Researcher: This site on Cas2, a CRISPR-associated endoribonuclease from Actinomycetes, mixes positive charges, histidines and hydrophobic side chains across its helices. How does an 84-residue minibinder cover the oily parts while accommodating the polar ones?

The target is: MELLITYDVDTTTPEGERRLRRVAKICEGIGHRVQKSVFEVVCTPPQRLHLEAHLQATIDPTLDSVRIYHLDRGTFHTAKHLGAAIDAAHHDPLII

The starting binder is: GEEIRRLLRRYRELNARLMAKAKARGDTDMIEDAEWYTKQGDVSEKILAAVEAKGDGDDSDEYRSALALWLSLMIRDLEEELAQ

The two are predicted to dock like this:
Amino acid sequence: MELLITYDVDTTTPEGERRLRRVAKICEGIGHRVQKSVFEVVCTPPQRLHLEAHLQATIDPTLDSVRIYHLDRGTFHTAKHLGAAIDAAHHDPLII
Amino acid sequence: GEEIRRLLRRYRELNARLMAKAKARGDTDMIEDAEWYTKQGDVSEKILAAVEAKGDGDDSDEYRSALALWLSLMIRDLEEELAQ
């Protein structure tokens, strides 16, 4: 399955900055960063369960949010990237 | 199975070493890191318990493989933290 993960972590405190690094670490273990707080993940349903459980245990539900979109297979290959890329040095963006 | 219990045991041992190192240094950031790894281990144990409660279903091997992968990645992260 293809997942788009976006998150918004409250970094107004040192604890929040730590949570942000941990959210990113979890996502980097299974996915590809395409924006500062946006990951593309190709995984199995069991891997998604594990990912969600670890994210749930890391965020502060009163301060932070994570959105996970289940996309149709092949959606990532249709993505168009305009402008500078974060962590995309080994892939060229798709351009119309 | 036996591989997952071995990985979880190694994970818990490395995390205990990280906590001991963090406390010996009085490093509150490292203590918080070690506590985060404790929480992640607890998540992994809950997943293992749920998989074992379902028994040998169609996808039990896939759930076990996903758990083994996550434990292996977290072990690597812990080894890197301890090497600093």

Modeller: Every structure and outcome here is computed, and none is measured experimentally. The binder engages through helices 2 and 3. Each trial is compared with the baseline, the best design so far.

Researcher: Does E32D/I47F/L67S bind more tightly or more loosely than the start?

Modeller: More tightly, the prediction says, so it becomes the baseline. On helix 2, Asp32 keeps the salt bridge to target Arg18, adds one to Arg22 and avoids the target's like-charged Glu15. Phe47 extends the old contact with target His50 to Leu49 and Ala53. On helix 3, Ser67 hydrogen-bonds to that histidine where leucine packed. Any of these could contribute.

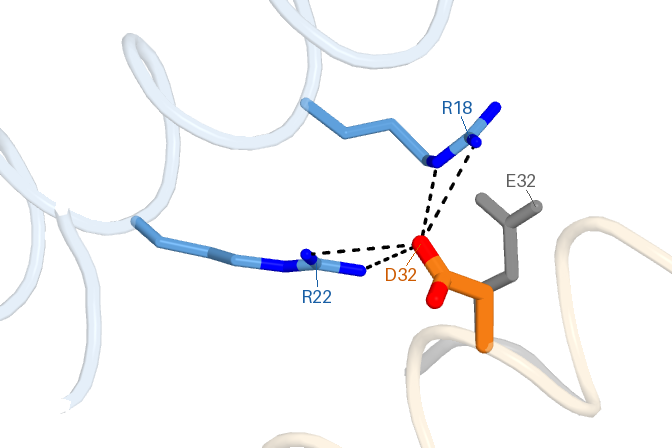
E32D beside Arg18 and Arg22, with the old side chain gray, the new one orange and target residues blue. These views use one predicted model apiece and draw its polar contacts as dashes; the text counts only contacts that most of the models share.

Researcher: Is D32E/D77E/E81Q a weaker or stronger partner?

Modeller: Much weaker, as modelled. Glu32 loses target Arg22 and again approaches Glu15. On helix 3, Glu77 forms a salt bridge with target Lys25, but Gln81 gives one up, and binder Trp36 and Tyr37 lose that lysine too. The longer acid at 32 may be partly responsible.

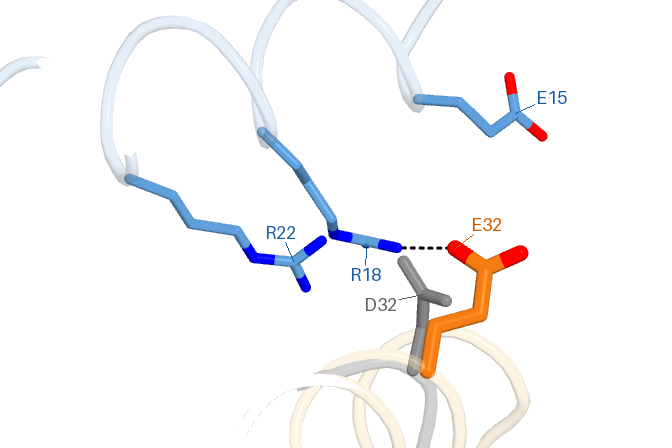
D32E with target Glu15, Arg18 and Arg22.

Researcher: With Q40M, would the binder hold on more firmly?

Modeller: No, about as firmly in the prediction, so the baseline stays. Binder Gln40 hydrogen-bonds to target His54 and Thr58, whereas methionine packs against His54 and Ala57. The exchange seems even.

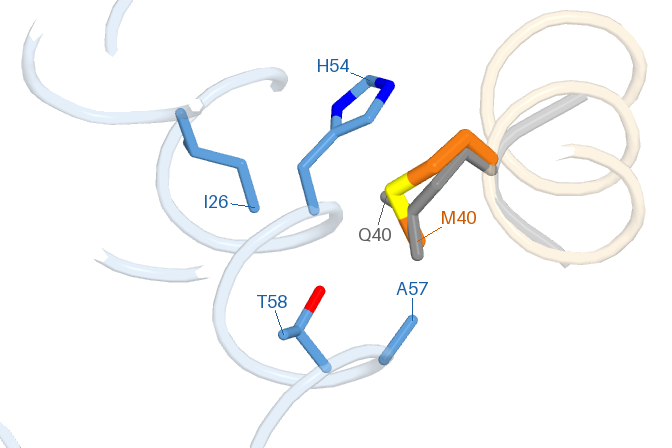
Q40M with target Ile26, His54, Ala57 and Thr58.

Researcher: I need something at least as good as the baseline. Does Q40M/E62V qualify?

Modeller: No, it is predicted to fall far short. Met40 packs as before, and Val62 settles against target Pro46, which glutamate only grazed. The salt bridge to target Lys25 shifts from binder Glu81 to Asp77, and binder Ala66 loses target His50. Since Q40M alone is neutral, suspicion falls on valine or the combination.

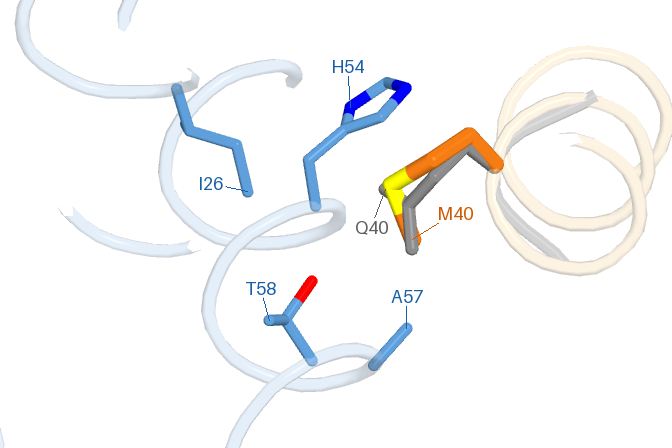
Q40M with target Ile26, His54, Ala57 and Thr58.

Researcher: How does E62A compare in affinity?

Modeller: Its computed affinity closely matches the baseline, which stays. Alanine, like glutamate, only brushes target Pro46, so this helix 3 charge seems dispensable.

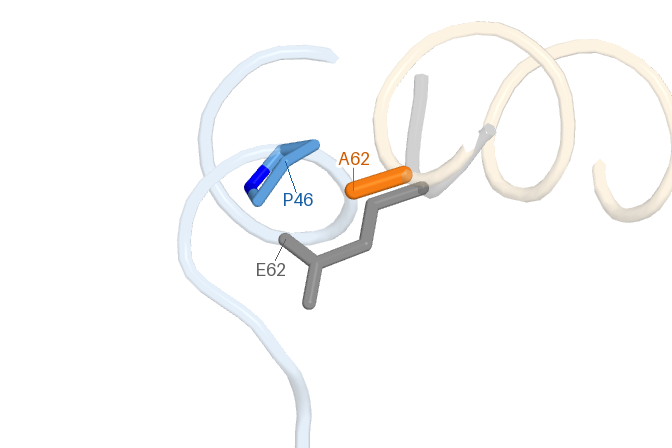
E62A beside target Pro46.

Researcher: Does D29E/D33T/V43K bind more tightly or more loosely?

Modeller: Far more loosely, by prediction. Glu29 keeps the salt bridge to target Arg18, but Thr33 replaces the one to Arg22 with a hydrogen bond. Lys43 leaves valine's place against target Ala53 and His54 for Ala57. Both weaker charge pairing and displaced packing along helix 2 could matter.

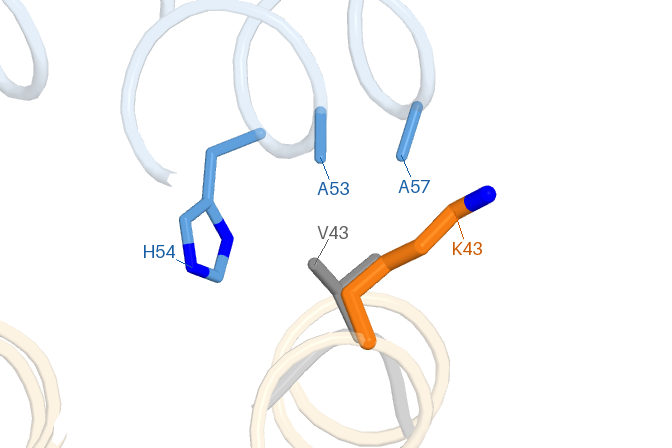
V43K with target Ala53, His54 and Ala57.

Researcher: Is D77F a weaker or stronger partner?

Modeller: Stronger, the model suggests, and it becomes the baseline. Like aspartate, Phe77 lies against target Lys25, but its ring probably suits the lysine's hydrocarbon stem better. Binder Met74 gains target His54, Glu62 gains Pro46, and Trp70 hydrogen-bonds to the target's Gln47 backbone. Binder Tyr37 loses its hydrogen bond to Lys25, and Ala66 its contact with His50.

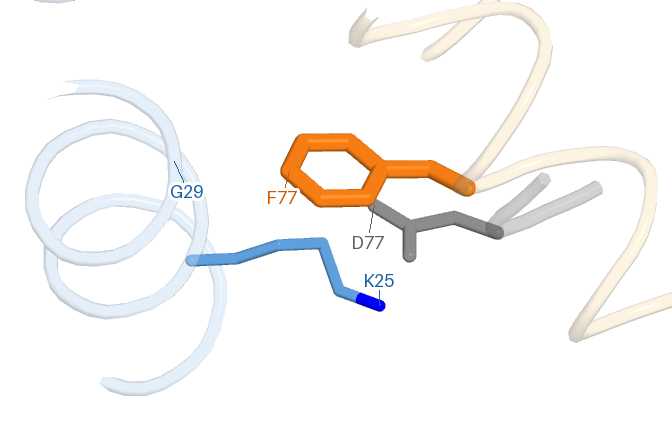
D77F with target Lys25 and Gly29.

Researcher: Would W36H/F47H/A66V hold on more firmly?

Modeller: No, far less firmly in the prediction, which finds no reliable bound arrangement. In the baseline, binder Trp36 spans target Arg22, Lys25, Ile26 and Thr58, Phe47 covers Leu49, His50 and Ala53, and Ala66 meets Pro46 and Gln47. Smaller polar rings may cover too little, or valine may crowd, but there are no new contacts to judge by.

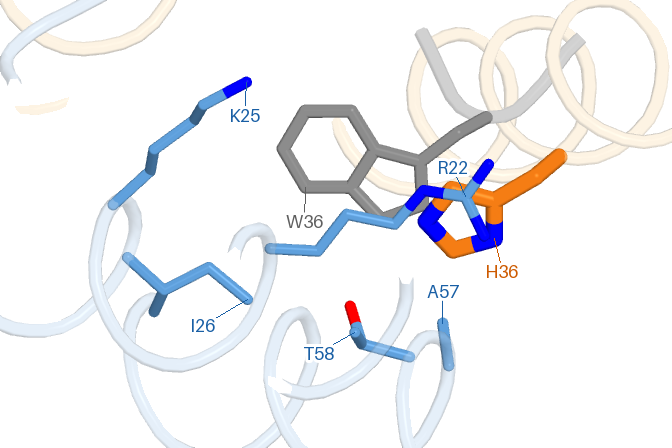
W36H with target Arg22, Lys25, Ile26, Ala57 and Thr58.

Researcher: Does D59G/R64I/W70F clear the bar?

Modeller: Yes, it is predicted to match the baseline, though it is not kept. Binder positions 59 and 64 make no lasting target contact either way. Phe70 loses tryptophan's backbone hydrogen bond and its contact with target Ile26, but packs among Ile30, Gln47, His50, Leu51 and His54. The smaller ring appears sufficient.

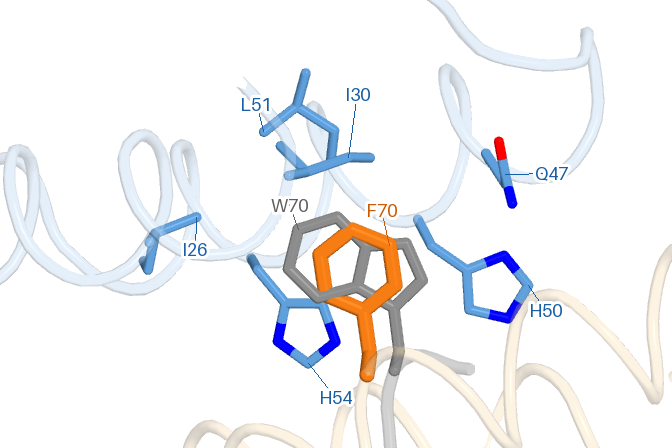
W70F with target Ile26, Ile30, Gln47, His50, Leu51 and His54.

Researcher: How does W36Q/E62Y/W70Y compare?

Modeller: It falls far below the baseline in the prediction, with no trustworthy placement on the target. Both tryptophans' broad contacts are at stake, along with binder Glu62's against target Thr44 and Pro46. The cause cannot be isolated.

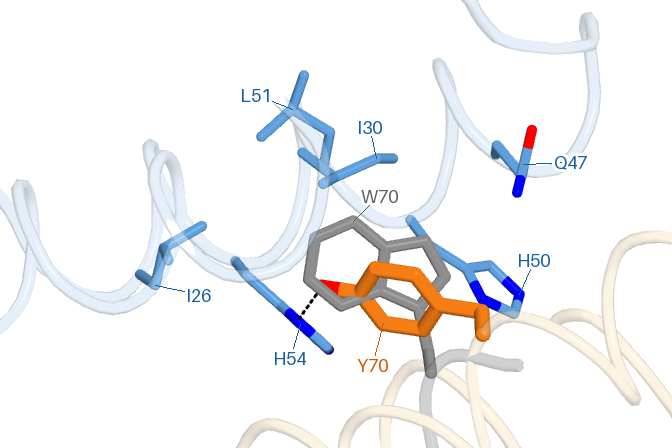
W70Y with target Ile26, Ile30, Gln47, His50, Leu51 and His54.

Researcher: Is Y63V/A66H tighter or looser?

Modeller: Much looser, as computed. Val63 abandons tyrosine's contact with target Pro46 and merely skims His50, while His66 keeps alanine's partners, Pro46 and Gln47. Binder Phe47, Leu69 and Met74 also lose contacts, suggesting that this redistribution of bulk unsettles helix 3.

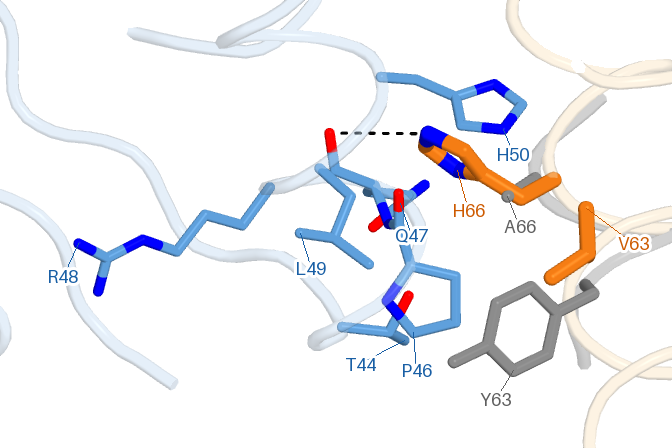
Y63V/A66H with target residues including Pro46, Gln47 and His50.

Researcher: Is W36Q/S67Q/F77Q a weaker or stronger partner?

Modeller: Much weaker, the model predicts. Gln36 still touches target Arg22 and hydrogen-bonds to Thr58, but loses Lys25 and Ile26. Gln77 hardly reaches Lys25, and binder Asp32 loses its salt bridge to Arg22. Gln67 packs against target His50, which serine only grazed, but that presumably cannot offset removing both aromatics.

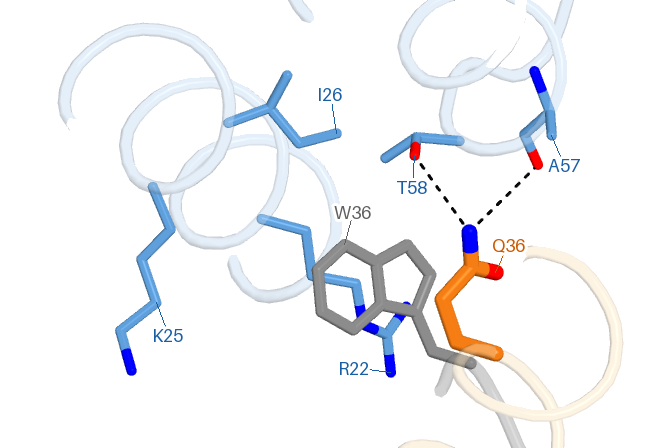
W36Q with target Arg22, Lys25, Ile26, Ala57 and Thr58.

Researcher: Would W70F/M74F hold on more firmly?

Modeller: Yes, more firmly in the prediction, making it the baseline. Phe70 again gives up target Ile26, but Phe74, one helical turn along, now reaches it while keeping methionine's contact with His54. Binder Ala66 regains target His50. W70F changed little in its earlier company, so Phe74 or the pairing probably supplies the gain.

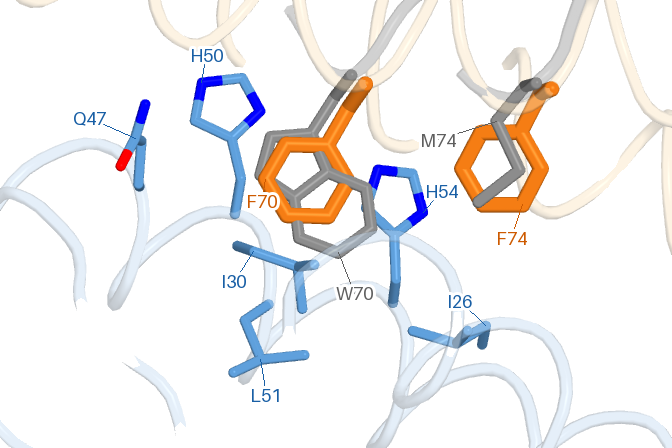
W70F/M74F with target Ile26, Ile30, Gln47, His50, Leu51 and His54.

Researcher: Does M30N/F70N meet the baseline?

Modeller: Yes, it is predicted to match it, without replacing it. Binder position 30 has no stable target contact either way. Asn70 loses the ring's packing on target Ile30, Gln47 and Leu51 but hydrogen-bonds to His50 and His54, which may compensate.

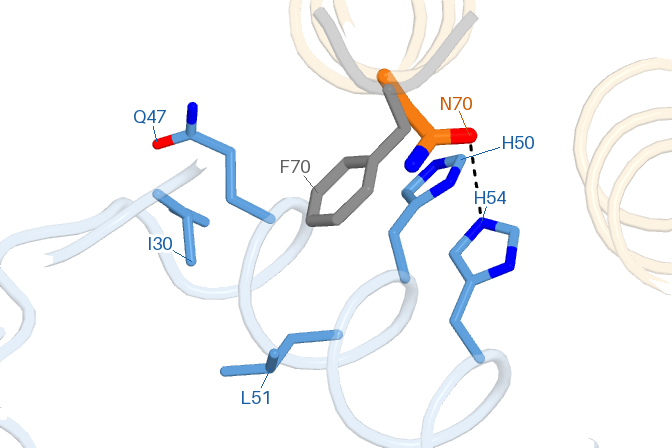
F70N with target Ile30, Gln47, His50, Leu51 and His54.

Researcher: How does V51I/L73M compare?

Modeller: Its predicted affinity is about equal, so the baseline stands. Binder position 51 stays out of contact, and Met73 rests on target Gly29 as leucine does. Binder Ser67 regains its hydrogen bond to target His50, without evident benefit.

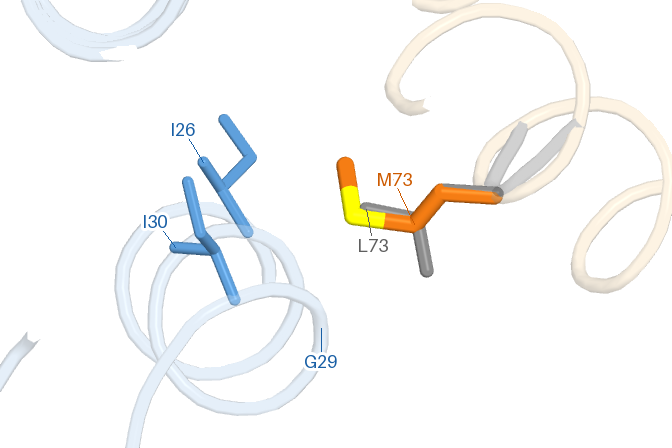
L73M with target Ile26, Gly29 and Ile30.

Researcher: Does Y37E/F70E bind more tightly or more loosely?

Modeller: Far more loosely, according to the model. Glu37 loses tyrosine's faint touch on target Lys25. Glu70 hydrogen-bonds to target His50 and His54 but loses Ile30, Gln47 and Leu51, and binder Phe74 loses Ile26. Since neutral asparagine is tolerated at 70, burying a charge may be the cost, though Glu37 could contribute.

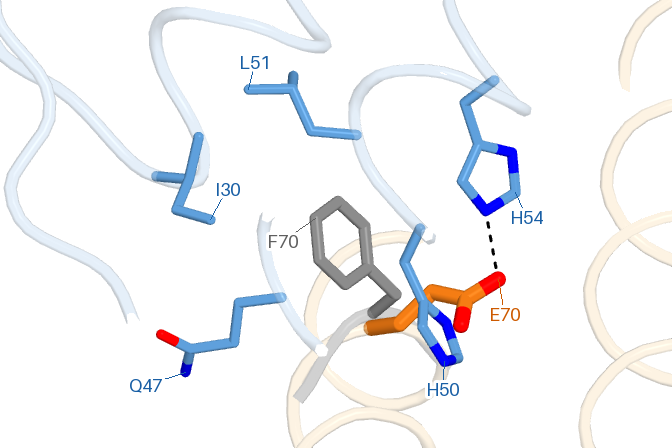
F70E with target Ile30, Gln47, His50, Leu51 and His54.

Researcher: Is V43L weaker or stronger?

Modeller: Apparently neither in the prediction, so valine stays. Leucine packs against the same target residues, Ala53 and His54, and its extra carbon seems to add little.

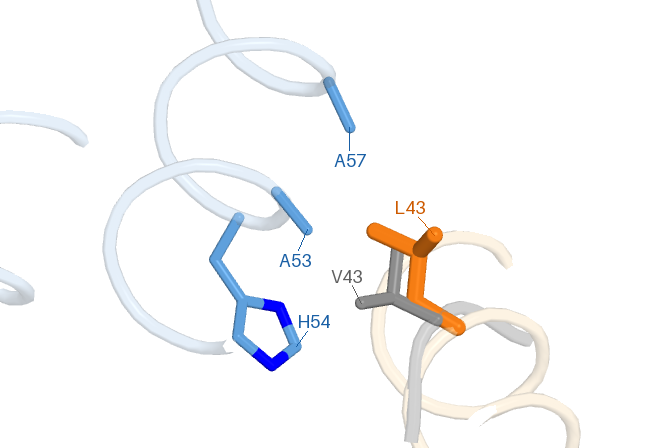
V43L with target Ala53, His54 and Ala57.

Researcher: Would S60V hold on more firmly?

Modeller: No, about as firmly as computed for the baseline, which stays. Neither side chain at this helix 3 position keeps contact with the target.

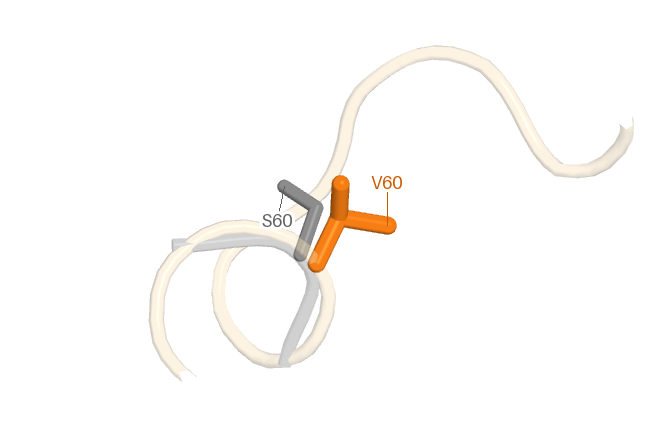
S60V, with no target residue near enough to draw.

Researcher: Does S44H/D61E/S67E clear the bar?

Modeller: Yes, but it only matches the baseline in the prediction and is not kept. His44 packs against and hydrogen-bonds to target His54, and Glu67 packs against His50, where the serines scarcely touch. Position 61 stays out of contact, and binder Ala66 loses His50. Added contacts need not improve a design.

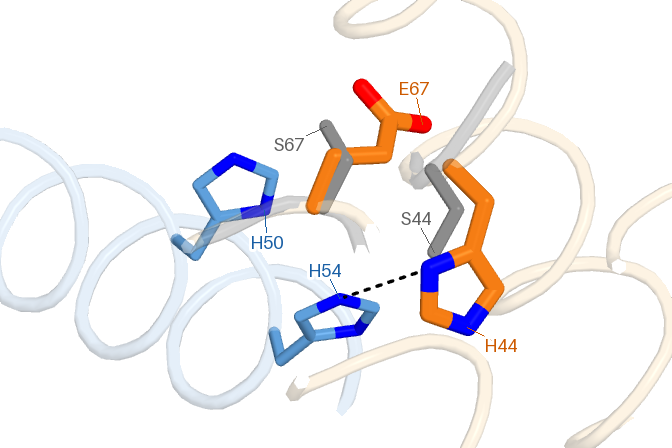
S44H/S67E with target His50 and His54.

Researcher: Which design is best overall?

Modeller: The one carrying E32D/I47F/L67S, D77F and W70F/M74F. It is predicted to bind far better than the start, with a confidently modelled interface.

Its sequence is: GEEIRRLLRRYRELNARLMAKAKARGDTDMIDDAEWYTKQGDVSEKFLAAVEAKGDGDDSDEYRSASALFLSLFIRFLEEELAQ

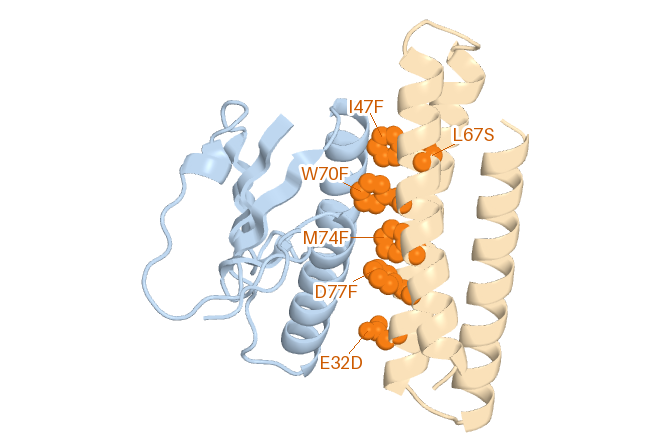
The final complex, with the target pale blue, the binder pale orange and side chains that differ from the start as orange spheres.

Researcher: What does this target want from a binder?

Modeller: The predictions favor binder aspartates at 29, 32 and 33 facing target Arg18 and Arg22, with Glu81 paired to Lys25. They favor aromatic cover: binder Trp36 over target Arg22, Ile26 and Thr58, Phe47 over Leu49, His50 and Ala53, Tyr63 on Pro46, Phe74 on Ile26 and His54, and Phe77 along Lys25. Binder position 70, facing target Ile30, Leu51 and the histidines, accepts phenylalanine, tryptophan or neutral asparagine. Modest hydrophobic side chains suit 43 and 73, alanine suits 66, and 40 takes glutamine or methionine.

The predictions disfavor replacing Trp36 or Tyr63, charging 43 or 70, lengthening Asp32, enlarging Ala66 and placing valine at 62, although each warning comes from combined substitutions.